# Side-chain replacements in a minibinder against an Imm33 domain protein

The target is an immunity protein Imm33 domain-containing protein from uncultured Capnocytophaga sp., possibly just one domain of it.

Target sequence: MTNSICEAFHSAYVPIEENAPVICIGSLSEAPIYGSKITDWDENGEEFSIWYLTFGEEVAEETPEEVLTVTELLQQRPILSDFLHLEADFCFIIEADGSYDVFKDS

Starting design, an 84-residue minibinder: PPSFEEVKQSPRFRRLLQRVRRRMGLSPSAPLGYPTLMAIYEVMQRTDDDDAVVEEVIRQHRRRIRGRRERLRRRRGDGHHRRR

Predicted structure:
Amino acid sequence: MTNSICEAFHSAYVPIEENAPVICIGSLSEAPIYGSKITDWDENGEEFSIWYLTFGEEVAEETPEEVLTVTELLQQRPILSDFLHLEADFCFIIEADGSYDVFKDS
Amino acid sequence: PPSFEEVKQSPRFRRLLQRVRRRMGLSPSAPLGYPTLMAIYEVMQRTDDDDAVVEEVIRQHRRRIRGRRERLRRRRGDGHHRRR
């Protein structure tokens, strides 16, 4: 299974569960959208990854994180459906006008 | 001084873990990443005030996420692509 973003930027296509959590910071209506798929390790040493999304340019440091499911998130910002299938360590930036950049963090 | 492996089994560490999960909006069984786990371990060694531990761990977590966002911001404007 593939999509155009994963193909264009040489990412494996990662299926994502409708109830998968996404960590969101800021107001979902804001732009730009900064996304990072962070690789980390739990207390048992098991690897996991999770999306962190920041909405807007000016987000105060103390702004609380909110957890949304993929389904909830895509109802608010459907543009994200093309990006959430990227594999771990990928990042993206989506501008208000729909232009975007995608890269793997190093 | 006790190791991280020993401390992570302790009742105090487990309570702190659950409090941090709640503050992050995560389920009681959700994994926490290694930097957050180590922050709990390190900060709890310095104080018996569990409220202070949770606040400091959350502060460190937020700084890490902000730092990642700042790095993305510095890359902004390099070869953008328009969504079809």

The binder lays its arginine-rich helix 4 across the target's strands, meeting aromatic side chains (target Y34, Y52, F103) and nearby glutamates (target E57, E61, E95). Helix 3 and the loop before it sit against target D40 to E43 and F48.

All structures and outcomes here are model predictions, untested by experiment. Each trial alters the template, meaning the best design so far, and is compared with it. Replacements come in groups, so their individual roles can only be inferred.

## Trial 1: G to P at position 33, H to Q at position 61

What follows from changing a loop glycine and a helix 4 histidine?

Result: Predicted binding is reduced, and the template stays. The variant cannot be placed reliably. In the template, binder H61 rests against target Y52 and hydrogen-bonds to target E65. Glutamine lacks its ring, while proline restricts the backbone beside target D40 and W41; either could matter.

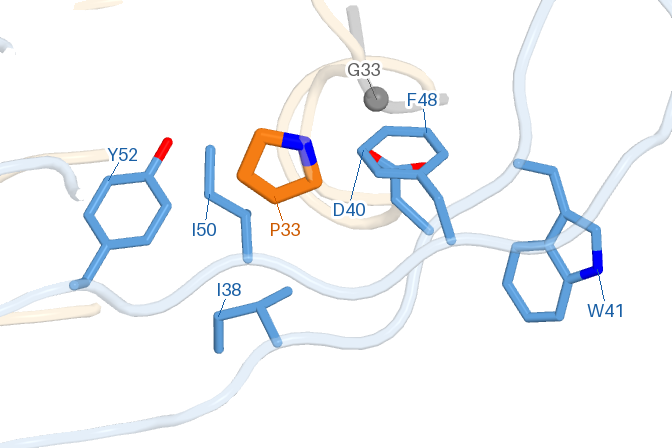
G to P at binder position 33 near target D40, W41 and F48, with the old side chain gray, the new one orange and target residues blue. Only one of the repeated predictions is pictured each time, with dashes for its possible hydrogen bonds; the discussion ignores those that don't recur across predictions.

## Trial 2: P to L at position 31, R to K at position 84

How do these two loop replacements fare?

Result: The modelled interface improves, and this becomes the template. Binder L31 lies against target D42 and F48, as proline did, and K84 only grazes the target. Elsewhere, binder R75 gains a salt bridge to target D101, while binder R21 loses its bridge to target E43. The replaced residues' own contacts do not explain the gain.

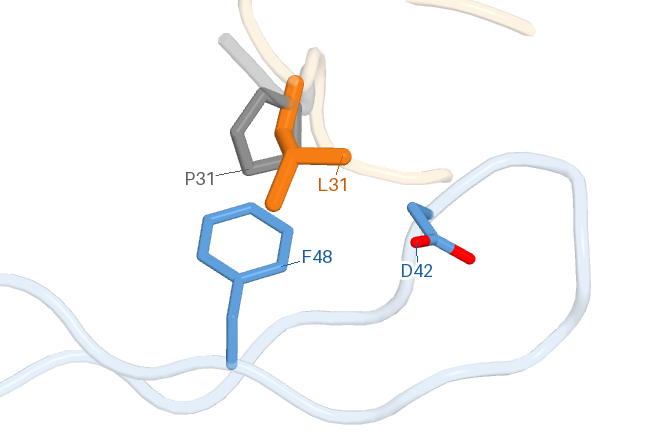
P to L at binder position 31, beside target D42 and F48.

## Trial 3: R to L at position 76, R to I at position 82

What happens when two arginines become hydrophobic?

Result: Predicted binding is sharply reduced, with no dependable placement, and both replacements are dropped. In the template, R76 in helix 4 forms salt bridges with target E57 and E95, and R82 in the tail with target E95 and D101. Hydrocarbon side chains cannot pair with these acids, a likely reason for the loss.

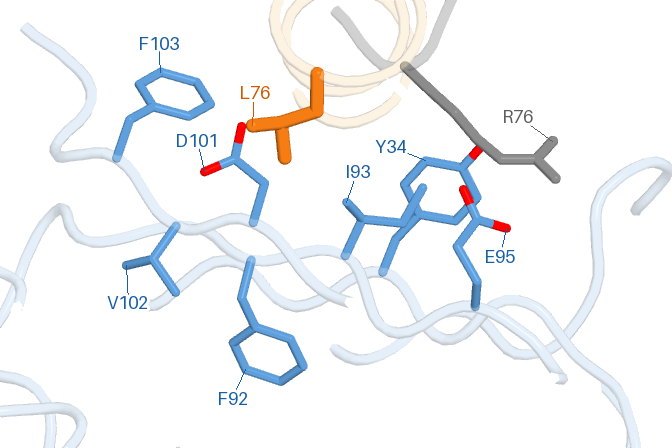
R to L at binder position 76, near target Y34, I93 and E95.

## Trial 4: G to E at position 33, Y to R at position 34, H to Y at position 81

What do new charges at the start of helix 3 and a tyrosine in the tail do?

Result: The modelled interface deteriorates greatly, so the template stands. No trustworthy binding position emerges. Binder Y34 holds target D40 and W41 through its backbone, and G33 and H81 make only faint contact. A glutamate at 33 may be repelled by target D40.

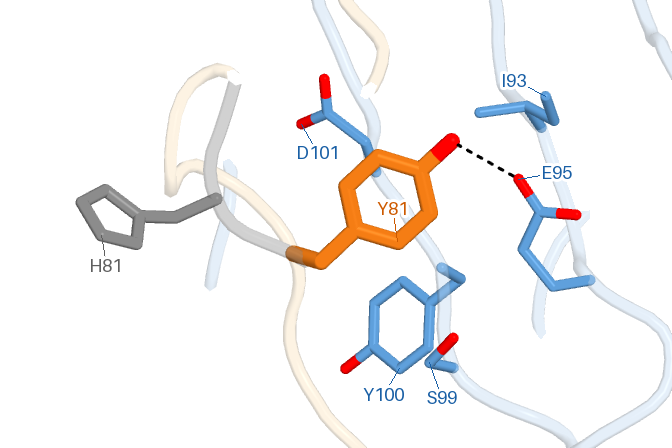
H to Y at binder position 81, near target E95, Y100 and D101.

## Trial 5: Y to F at position 34, I to L at position 65, R to M at position 68, R to Q at position 75

How does the binder respond to these changes in helices 3 and 4?

Result: The set is predicted to weaken binding greatly and is discarded. Its placement is uncertain. The changes at 34 and at 65, which meets target Y52, are chemically mild. The others remove the charges that pair binder R68 with target D105 and binder R75 with target D101, a plausible cost.

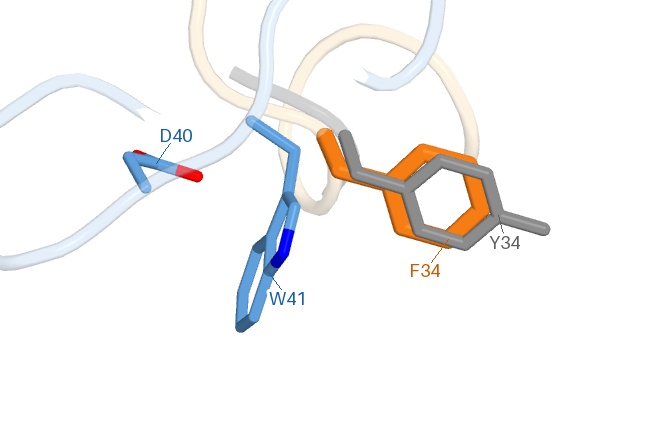
Y to F at binder position 34, beside target D40 and W41.

## Trial 6: I to F at position 65, R to K at position 73, R to M at position 83

What is the effect of altering two helix 4 positions and the tail?

Result: Predicted binding falls steeply, and the template is kept. The model settles on no reliable complex. Phenylalanine may crowd target Y52, where binder I65 sits. Lysine keeps the charge that binder R73 offers target E57, but lacks the flat guanidinium group that can lie against target Y34. Binder R83 had contacted target F9 and Y100.

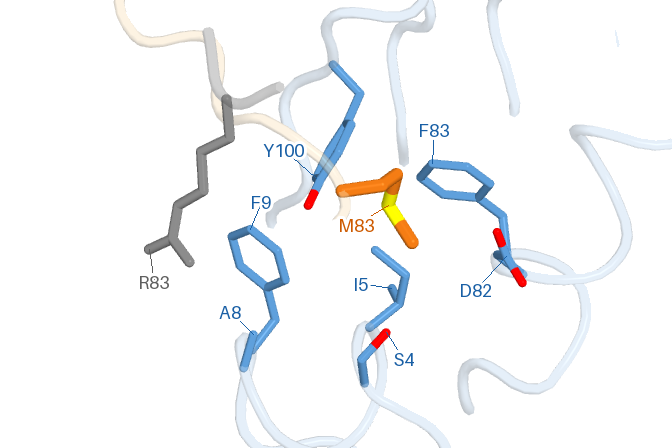
R to M at binder position 83, laid onto the template's pose near target F9 and Y100.

## Trial 7: Y to M at position 34, R to Y at position 69, K to R at position 84

What comes of removing a tyrosine from helix 3, adding one to helix 4 and changing the terminal residue?

Result: Predicted binding is improved, and all three replacements enter the template. Where binder R69 leaned on target T54, Y69 nestles among target Y34, T54 and V59 and hydrogen-bonds to the backbone of target G56, E57 and V59. A ring tipped with a hydroxyl seems well suited to this nonpolar patch bordered by a loop. Binder M34 keeps the backbone bonds and adds packing against target W41, D42 and E43, so it may share the credit. Binder R84 remains peripheral.

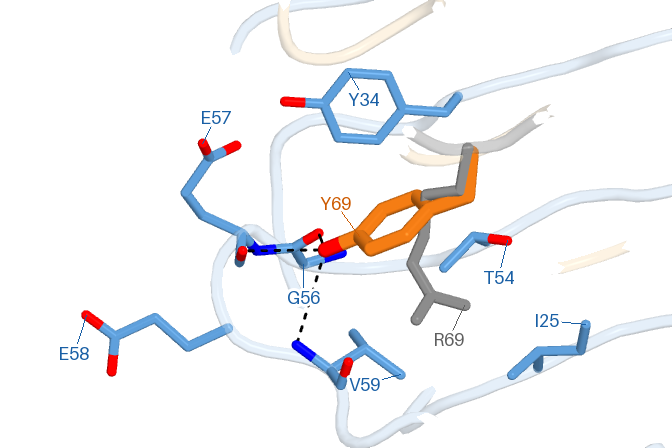
R to Y at binder position 69, among target Y34, T54, G56, E57 and V59.

## Trial 8: R to W at position 66, R to N at position 76

How do a large ring and a short amide fare in helix 4?

Result: The modelled interface deteriorates markedly, and neither is kept. Binder W66 lies along target V59 to E61 but loses arginine's hydrogen bond to the V59 backbone. Binder N76 hydrogen-bonds to target Y34 and E95, yet the salt bridges to E57 and E95 are gone. Together with trial 3, this suggests that position 76 needs reach and positive charge.

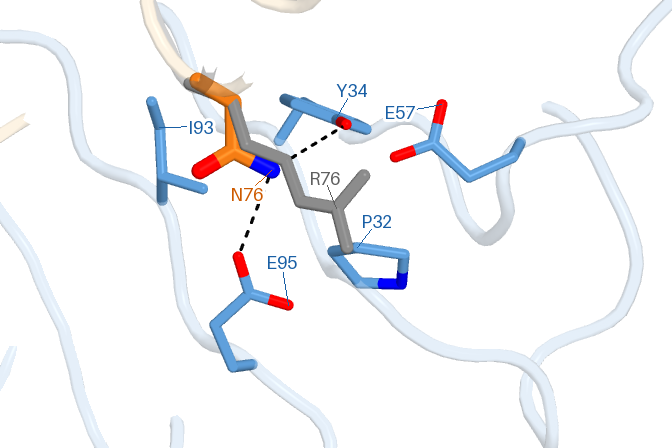
R to N at binder position 76, near target Y34, E57 and E95.

## Trial 9: L to D at position 31, R to E at position 68, R to M at position 83

What happens as the binder's net charge drops?

Result: These replacements are predicted to weaken binding severely and are set aside. The variant has no well-defined placement. Aspartate replaces a nonpolar contact with target F48, and glutamate at 68 turns the attraction to target D105 into probable repulsion. Binder R83 makes little contact in this template.

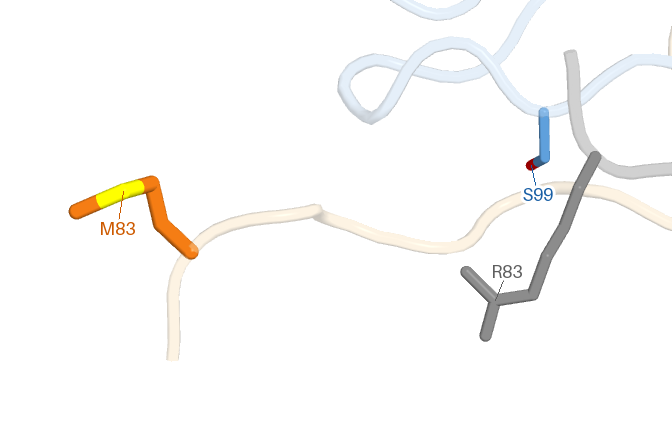
R to M at binder position 83, laid onto the template's pose near target S99.

## Trial 10: L to Q at position 31, R to A at position 66, R to K at position 68

What is the effect of a polar loop residue and two shorter helix 4 side chains?

Result: Predicted binding is much reduced, leaving the template in place. The complex cannot be modelled with confidence. Glutamine may suit target F48 less well than leucine, and alanine cannot make the side-chain bond from binder R66 to target V59. Lysine keeps the charge at 68, though perhaps not the fit against target I38 and D105.

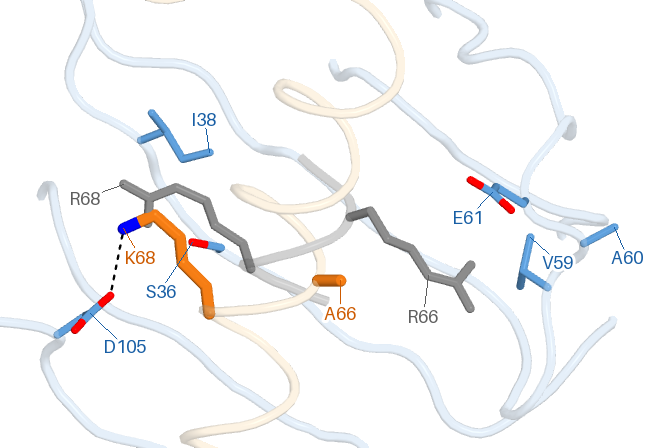
R to K at binder position 68 and R to A at position 66, near target I38, V59, E61 and D105.

## Trial 11: R to Q at position 63, L to S at position 72

How do two neutral polar residues in helix 4 fare?

Result: The modelled interface deteriorates badly, with no credible placement, and the pair is dropped. Binder R63 only brushes target E61, whereas L72 covers the hydrophobic patch of target Y34, C91 and F103. Small, polar serine would leave that patch poorly filled, making it the likelier cause.

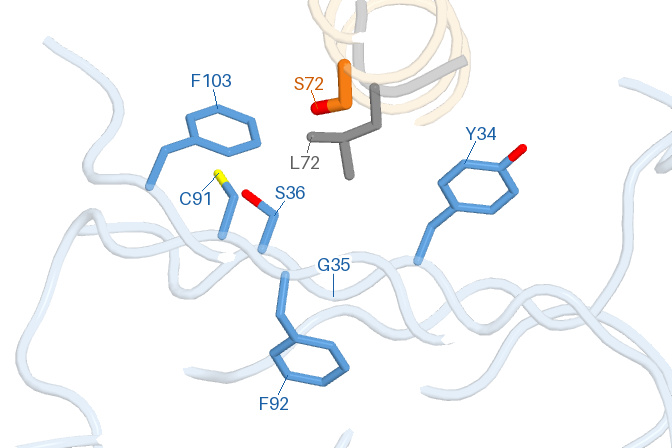
L to S at binder position 72, laid onto the template's pose near target Y34, C91 and F103.

## Trial 12: M to F at position 24, L to P at position 32, R to F at position 73

What do two phenylalanines and a loop proline do?

Result: Predicted binding is greatly reduced, and the template holds. The binder shifts, with F73 against target Y34, C91, I93 and F103 and the salt bridge to target E57 gone. Positions 24 and 32 remain marginal, while binder L31 loses target F48 and binder M34 loses target W41. The new hydrophobic contacts apparently fail to compensate.

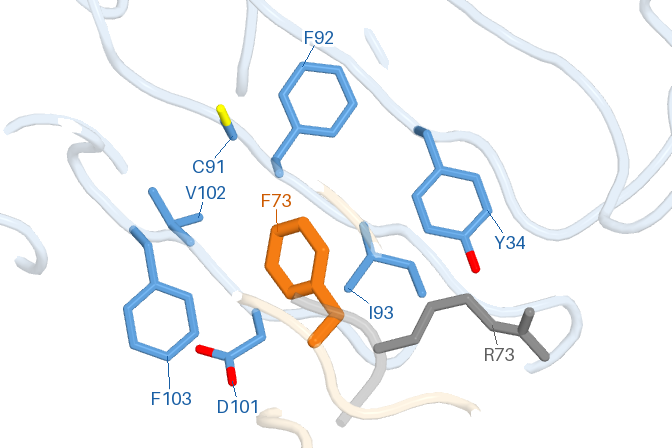
R to F at binder position 73, with the old binder laid onto the new pose, near target Y34, C91, I93 and F103.

## Trial 13: G to F at position 33, R to Y at position 66

What follows from adding rings to the loop and helix 4?

Result: The pair is predicted to weaken binding substantially and is not kept. Binder F33 reaches target D40, F48 and Y52, but the binder moves. Binder Y66 makes scant contact, and Y69 loses its bonds to the backbone of target G56 and V59. Bulk in place of glycine may push the binder out of register.

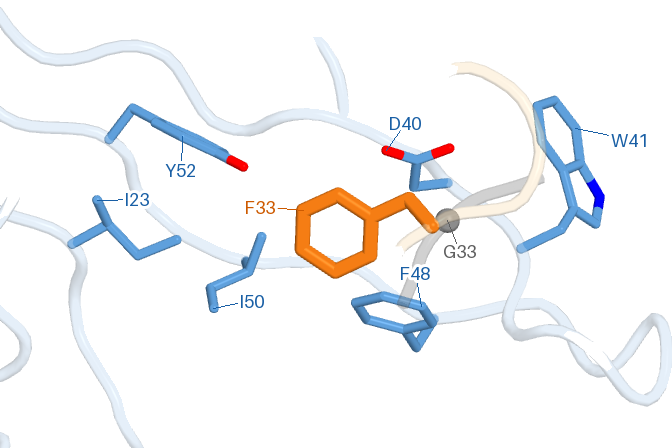
G to F at binder position 33, among target D40, F48 and Y52.

## Trial 14: L to I at position 32, L to P at position 37

What happens when leucines in the loop and helix 3 are replaced?

Result: The modelled interface deteriorates strongly, so both leucines stay. In a shifted arrangement, binder I32 meets target P21 and I50, and position 37 trades target E43 for W41 and D42. Binder M34 loses its backbone bond to target W41, possibly because proline distorts helix 3.

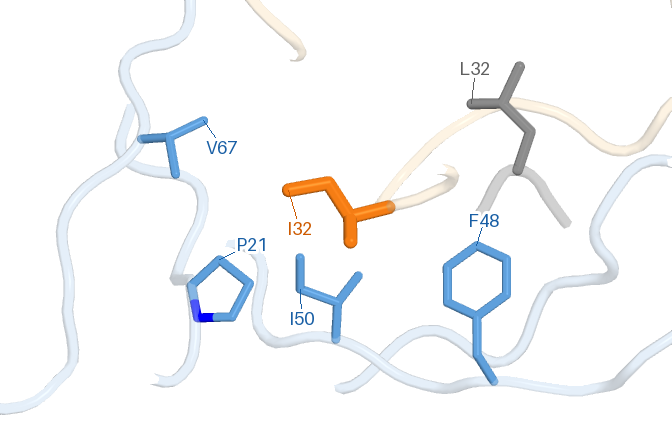
L to I at binder position 32, with the old binder laid onto the new pose, near target P21, F48 and I50.

## Trial 15: P to E at position 35, L to A at position 37, R to K at position 63

How does the binder take two changes in helix 3 and one in helix 4?

Result: Predicted binding drops steeply, and the set is discarded. No reliable placement is found. Glutamate at 35 brings negative charge near target D40, and alanine shortens the side chain that lies against target E43. The mild change at the peripheral position 63 seems less likely to matter.

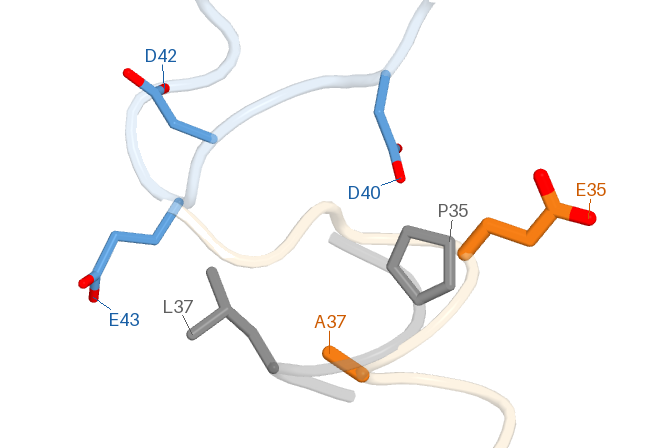
L to A at binder position 37 and P to E at position 35, near target D40, D42 and E43.

## Trial 16: I to V at position 65, Y to H at position 69

What is the effect of two smaller side chains in helix 4?

Result: Predicted binding is much reduced, and the template is retained. Binder V65 still meets target Y52. Binder H69 hydrogen-bonds to target S36 and T54 instead of the backbone of G56, E57 and V59, which suggests that it is too short to reach that loop. Binder R75 also loses its salt bridge to target D101.

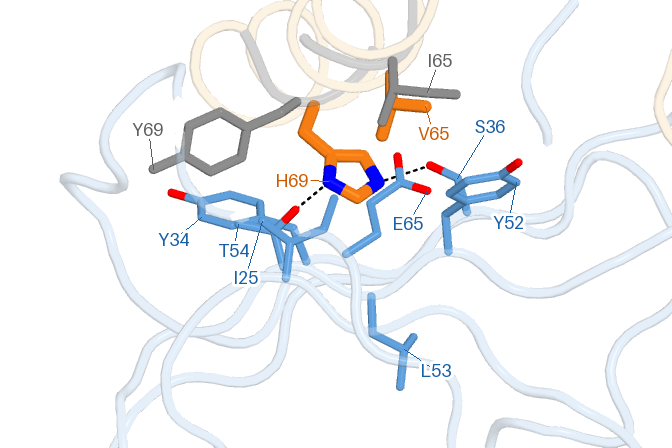
Y to H at binder position 69 and I to V at position 65, near target S36, Y52 and T54.

## Trial 17: L to S at position 26, L to P at position 31, R to S at position 66, L to M at position 72

What comes of changing two loop residues and two in helix 4?

Result: The modelled interface improves, and this becomes the template. Binder M72 keeps leucine's contacts with target Y34, C91 and F103 and adds G35; its flexible, nonpolar chain may fit the patch more closely. Binder P31 meets target D42 as well as F48, while S26 has no lasting contact. Binder S66 still touches target E61 but gives up the bond to V59, so that bond appears dispensable. Elsewhere, binder S29 and A30 settle against target P21, and binder R21 regains its salt bridge to target E43.

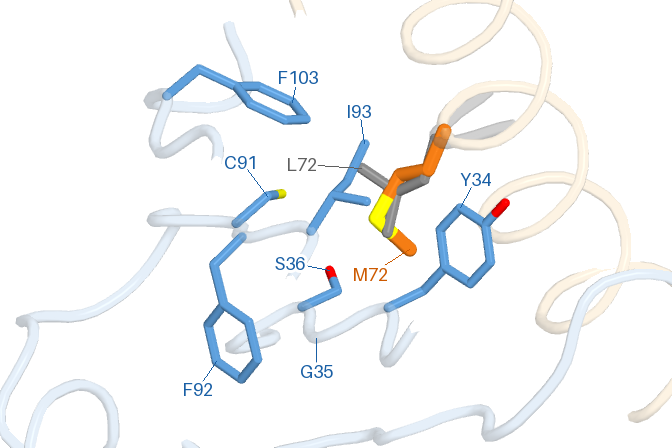
L to M at binder position 72, among target Y34, G35, C91 and F103.

## The best design and what the target favors

The design from trial 17 is the best overall, with a confidently modelled interface and predicted binding far better than at the start. It differs from the starting design by S26, M34, S66, Y69 and M72.

Final sequence: PPSFEEVKQSPRFRRLLQRVRRRMGSSPSAPLGMPTLMAIYEVMQRTDDDDAVVEEVIRQHRRRISGRYERMRRRRGDGHHRRR

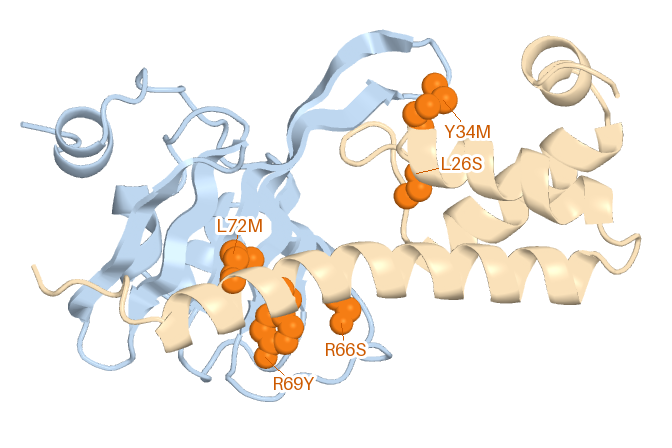
The whole final complex, with the target pale blue, the binder pale orange and side chains that differ from the start as orange spheres.

The predictions favor a helix with a nonpolar center and positively charged flanks. The center uses binder I65 against target Y52, methionine or leucine at 72 against target Y34, C91 and F103, and tyrosine at 69 to reach the backbone of target G56 to V59. Around it, binder R68 pairs with target D105, R73 with E57, R75 with D101, and R76 with E57 and E95. Binder H61 adds a hydrogen bond to target E65, and position 66 can be as small as serine.

At the second patch, the predictions favor proline or leucine at 31 against target F48, glycine at 33, leucine at 37, and methionine at 34 with its backbone bonded to target D40 and W41. Although no replacement was tried alone, they argue against acids facing this acidic surface, replacing the salt-bridging arginines of helix 4, a small polar residue at 72, and bulk or proline that could displace helix 3.